User: The target is a DUF2383 domain-containing protein from Siphonobacter.

Target sequence: MATEMENLIDQLDLLVKINIDRTNGYTVAARDVEDPQLKVLFEKLGKESEDFAEDLGEVLKKYKQTPPETGTTAARFHQFWIDIKEKLLGKDRDAILSSCEAGDETALATYTEALAHDKIQTLPGLQVLLEGQQTIIAQDLLLIQSLRKEEKNISQA

Starting nanobody binder, numbered sequentially along the chain: EVQLVESGGGVVQPGGSLRLSCAASGFPLSKRVMYWYRQAAGIERELIASIRRSGRTIYVDSVKGRFTISRDNSENTMYLQMNSLRAEDTGLYYCAAWDVSDEDIVLYWGQGTLVTVSS

All structures and binding effects discussed here are computed predictions, not measurements.

How would you classify the effect of the binder mutation Leu107 to Lys on affinity: enhancing, neutral or detrimental?

Model: Detrimental, by prediction. Leu107, in the binder's CDR3 loop, rests against target Val128, and the lysine mutant has no reliably modelled binding position. A charged side chain is probably a poor partner for that nonpolar valine.

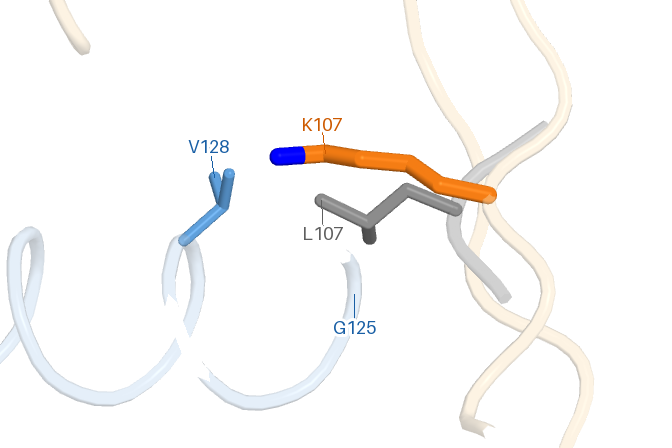
Leu107 to Lys near target Gly125 and Val128, with the old side chain gray, the new one orange and target residues blue. Dashes in these pictures mark polar contacts in a single prediction; a bond that most other predictions lack is treated as absent in the text.

User: Is Ile58 to Lys, together with Trp98 to Tyr, expected to enhance or reduce affinity?

Model: It is expected to reduce it greatly. Ile58 in CDR2 contacts target Ile136, while Trp98 in CDR3 lies against target Val59 and Leu129. The mutant cannot be placed with confidence. Both mutations could disturb hydrophobic packing, and their effects cannot be separated here.

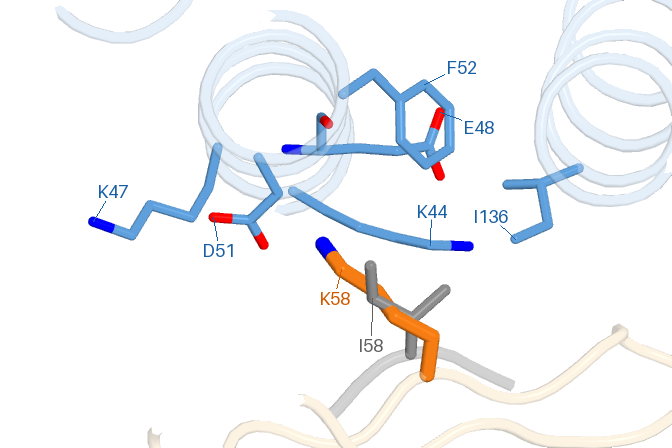
Ile58 to Lys, with target residues including Phe52 and Ile136.

User: If Ser101 to Arg went into the binder, would the complex be more or less stable?

Model: About equally stable, as modelled. The backbone of Ser101 in CDR3 hydrogen-bonds to target Lys62. Arginine makes no lasting contact, but binder Trp98 gains packing against target Glu58, which may compensate. The parent sequence keeps serine.

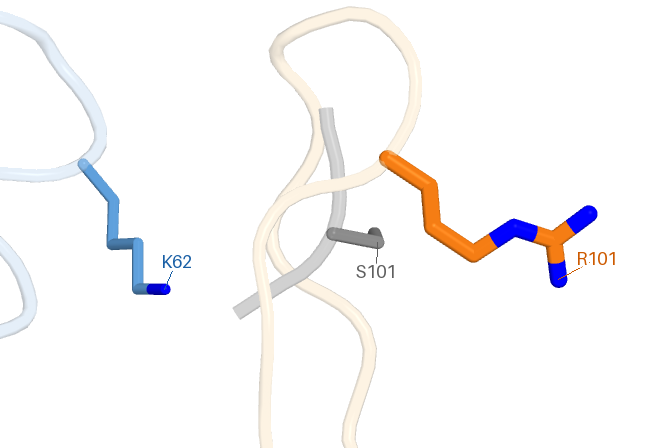
Ser101 to Arg beside target Lys62.

User: Does the Glu103 to Asp mutant lose affinity for the target?

Model: No, predicted affinity is preserved. Either acid at this CDR3 position only grazes target Lys62, so shortening the side chain seems to matter little. The mutation is not carried forward.

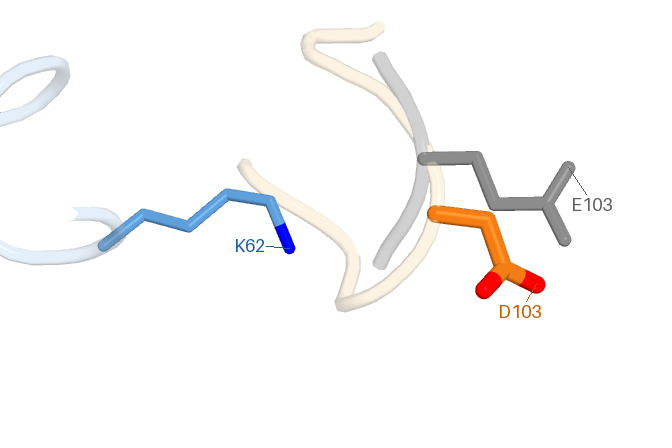
Glu103 to Asp beside target Lys62.

User: Is the effect of Arg56 to Lys enhancing, neutral or detrimental?

Model: Strongly detrimental in the prediction. Arg56 in CDR2 forms a salt bridge with target Asp51 and leans on target Lys47. Lysine keeps the charge, yet yields no dependable complex. This suggests that arginine's longer reach or its flat, hydrogen-bonding guanidinium group matters beyond charge alone.

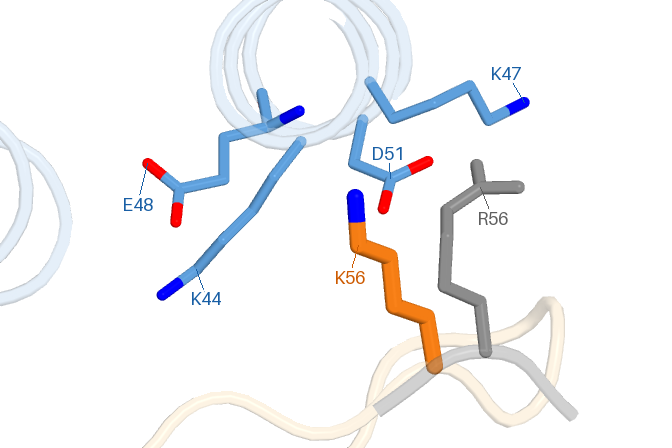
Arg56 to Lys among target Lys44, Lys47, Glu48 and Asp51.

User: Would you expect Arg56 to Trp to raise or lower affinity?

Model: It is expected to lower it. Tryptophan is large and flat, but cannot replace the salt bridge to target Asp51, and the mutant's placement is uncertain. Bulk alone appears to be no substitute for arginine either.

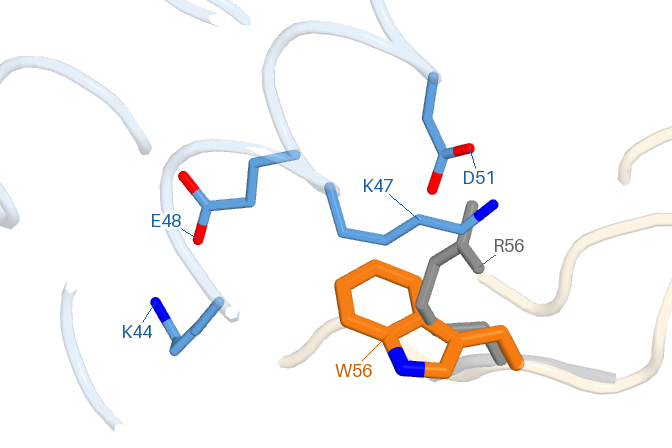
Arg56 to Trp, with target residues including Lys47 and Asp51.

User: With Ile58 to Arg in the binder, is the complex more or less stable?

Model: Less stable, as computed. Isoleucine gives target Ile136 a compact nonpolar partner, whereas arginine leaves no well-defined binding arrangement. A long, charged side chain probably suits this spot poorly, which also fits the earlier mutant carrying lysine here.

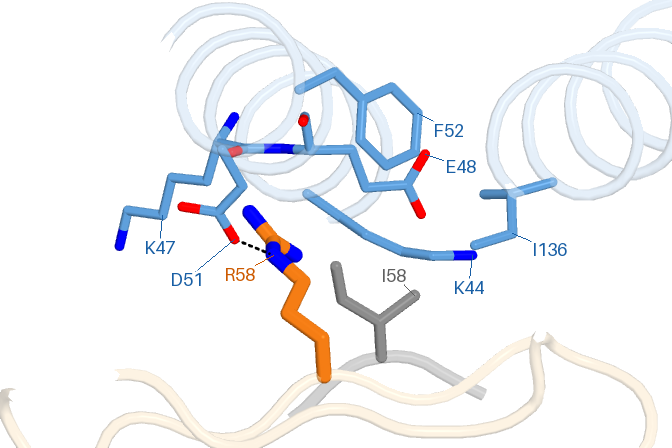
Ile58 to Arg, with target residues including Lys44, Phe52 and Ile136.

User: Does Ile105 to Arg cost the binder affinity?

Model: Yes, a loss is predicted. Ile105 in CDR3 nestles against target Val59, Tyr63, Gly125 and Leu126. The mutant's contacts cannot be assigned reliably, but pushing a charge into this largely hydrophobic patch is the likely problem.

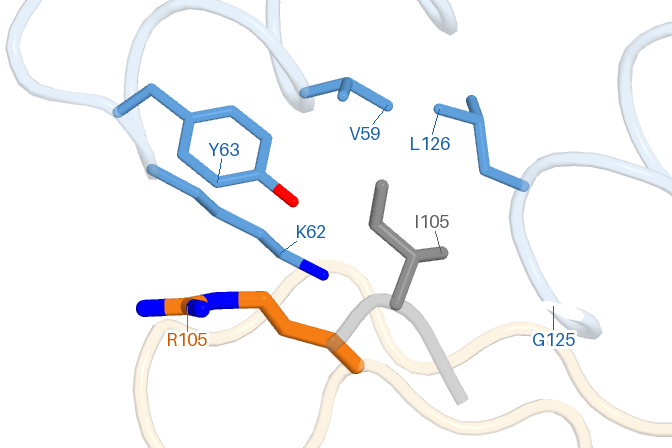
Ile105 to Arg among target Val59, Lys62, Tyr63, Gly125 and Leu126.

User: How does Arg56 to Glu plus Ser101 to Glu classify: enhancing, neutral or detrimental?

Model: It is predicted to be severely detrimental. The parent sequence pairs Arg56 with target Asp51 and the Ser101 backbone with target Lys62, while the mutant gives no convincing complex. Repulsion between binder Glu56 and target Asp51 is plausible, though Glu101 may contribute too.

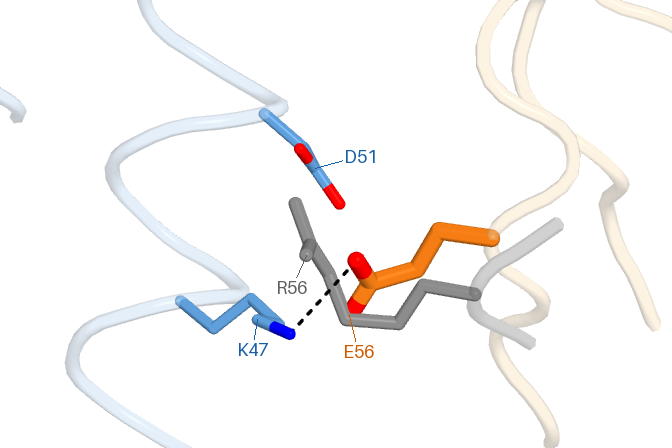
Arg56 to Glu near target Lys47 and Asp51.

User: Is Glu103 to Gly expected to be affinity-enhancing or affinity-reducing?

Model: Expected to be neither. Glycine, like glutamate, only brushes target Lys62, so this side chain appears dispensable. Binder Trp98 loses its contact with target Val59 at no evident cost. The parent sequence is still the starting one.

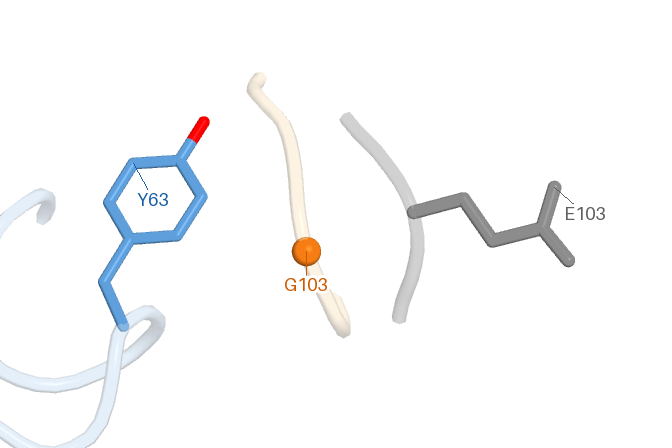
Glu103 to Gly near target Tyr63.

User: If Asp99 to Gly and Ser101 to Thr both went in, would the complex be more or less stable?

Model: Much more stable, by prediction, and this mutant becomes the parent sequence. CDR3 position 99 has no persistent target contact before or after, and Thr101 keeps the backbone hydrogen bond to target Lys62.

The differences lie elsewhere. Binder Trp98 gains packing against target Asp55 and Gly125, and binder Val100 against target Glu58. Meanwhile, binder Tyr37 parts from target Val128, and binder Ile105 from target Leu126. Glycine's flexibility, the removal of a negative charge or threonine's branching may help the loop settle, but neither mutation can take the credit alone.

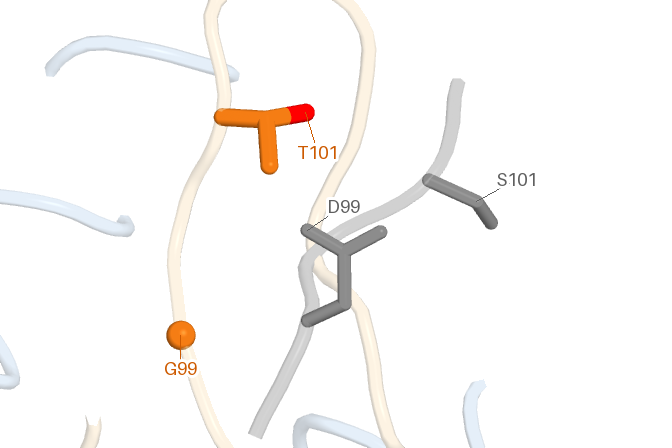
Asp99 to Gly and Ser101 to Thr, with the old binder laid onto the new pose and no target residue close enough to draw.

User: Does the mutant combining Tyr35 to Met and Arg52 to Asp lose affinity?

Model: Yes, predicted affinity falls sharply. Tyr35 in CDR1 only skims target Val128 and Leu129, while Arg52 in CDR2 forms salt bridges with target Asp51 and Asp55. No trustworthy arrangement emerges for the mutant. Those target acids may repel the new aspartate, although losing the tyrosine ring could also matter.

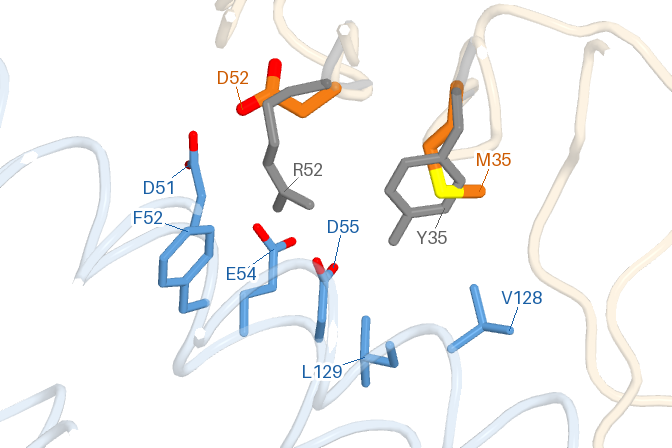
Tyr35 to Met and Arg52 to Asp laid onto the earlier pose, with target residues including Asp51, Asp55, Val128 and Leu129.

User: Would you class Trp98 to Tyr with Glu103 to Ser as enhancing, neutral or detrimental?

Model: Highly detrimental, as modelled. Trp98 contacts target Asp55, Val59, Gly125 and Leu129, and hydrogen-bonds to the Gly125 backbone. Tyrosine instead bonds to the backbone of target Asp55 and Val59, and lies against Glu58, Val59 and Leu129. Binder Val100 loses target Glu58 and Lys62, and binder Ile58 loses target Phe52, although framework residues Tyr37 and Trp109 of the binder pick up target Val128.

Binder position 103 stays at the fringe of target Lys62 and tolerates other replacements. That points to the smaller ring at 98 as the likelier cause, without isolating it.

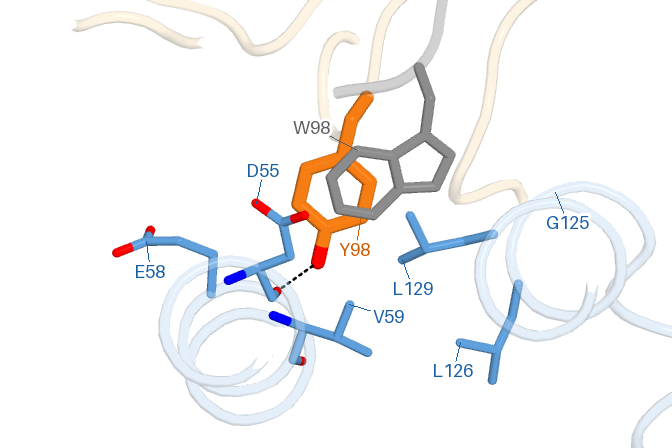
Trp98 to Tyr, with target residues including Asp55, Val59, Gly125 and Leu129.

User: Should Arg53 to Leu be expected to enhance or reduce affinity?

Model: Expected to reduce it. Arg53 in CDR2 forms a salt bridge with target Asp55, whereas leucine finds no consistent partner. This acidic stretch of target helix, which includes Glu54 and Glu58, probably offers little to a nonpolar side chain at 53.

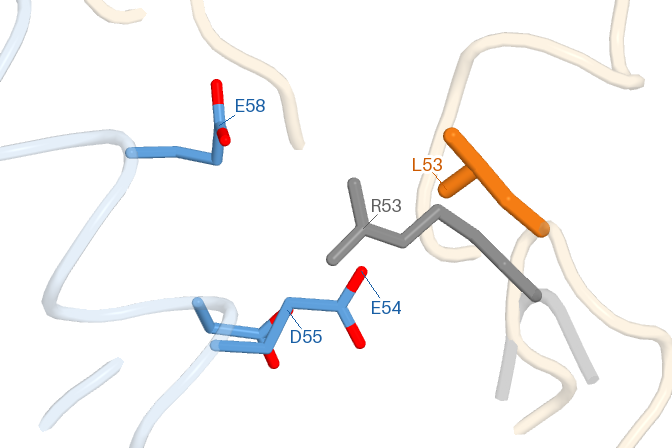
Arg53 to Leu near target Glu54, Asp55 and Glu58.

User: Would Arg52 to Gln make the complex more or less stable?

Model: More stable in the prediction, so it joins the parent sequence. Arginine's salt bridges to target Asp51 and Asp55 give way to glutamine packing against target Ile136, and the binder shifts. Binder Arg53 now lies against target Asp51 and hydrogen-bonds to its backbone, while binder Tyr35 gains target Val128. Binder Leu47 leaves target Ile136, and binder Arg56 leaves target Lys47 and Asp51.

A smaller, neutral side chain may permit a better overall fit, without the repulsion that aspartate could bring.

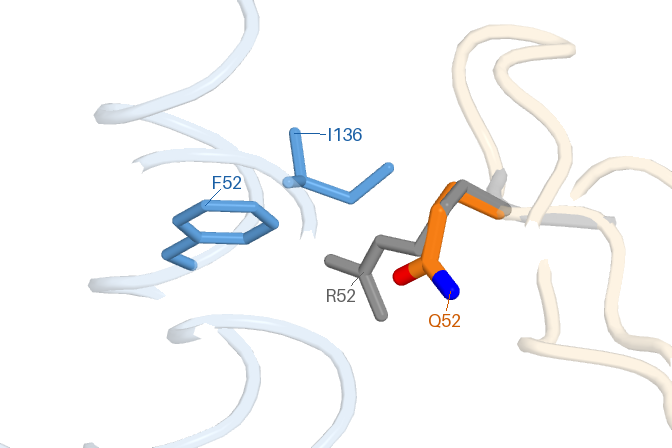
Arg52 to Gln near target Phe52 and Ile136, with the old binder laid onto the new pose.

User: Which sequence comes out best overall?

Model: The one carrying Arg52 to Gln, Asp99 to Gly and Ser101 to Thr. It is predicted to bind far better than the start, with a confidently modelled interface.

Its sequence is: EVQLVESGGGVVQPGGSLRLSCAASGFPLSKRVMYWYRQAAGIERELIASIQRSGRTIYVDSVKGRFTISRDNSENTMYLQMNSLRAEDTGLYYCAAWGVTDEDIVLYWGQGTLVTVSS

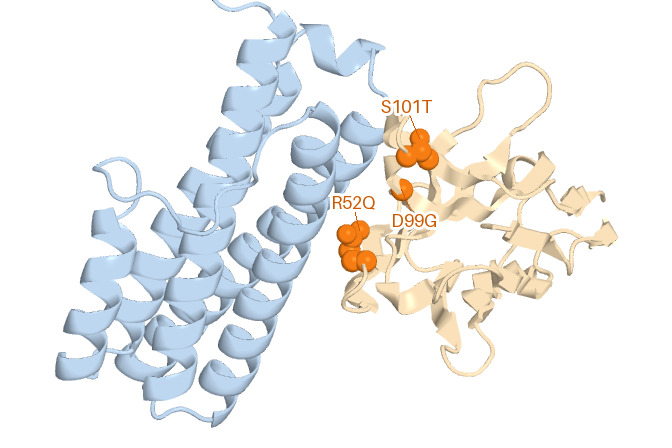
The whole final complex, with the target pale blue, the binder pale orange and side chains that differ from the start as orange spheres.

User: What does this target want from a binder?

Model: The predictions favor hydrophobic side chains on the nonpolar parts of its helices. Binder Trp98 and Ile105 cover the target patch around Val59, Gly125, Leu126 and Leu129. Binder Leu107 and Tyr35 meet target Val128, binder Ile58 lies along target Gly132, Thr135 and Ile136, and binder Val100 rests against target Glu58 and Lys62.

They also favor arginine at binder positions 53 and 56, facing the target's acids. In the final model, Arg53 forms salt bridges with target Asp51, Glu54 and Asp55, and Arg56 with target Glu48 and Asp140. Position 52 fares better with neutral glutamine, Gly99 and Thr101 are favored as a pair, and position 103 appears tolerant.

The predictions argue against positive charges at binder positions 58, 105 and 107, leucine at 53, and replacing Arg56, even with lysine. Aspartate at 52 and tyrosine at 98 also look best avoided, though that evidence comes only from double mutants.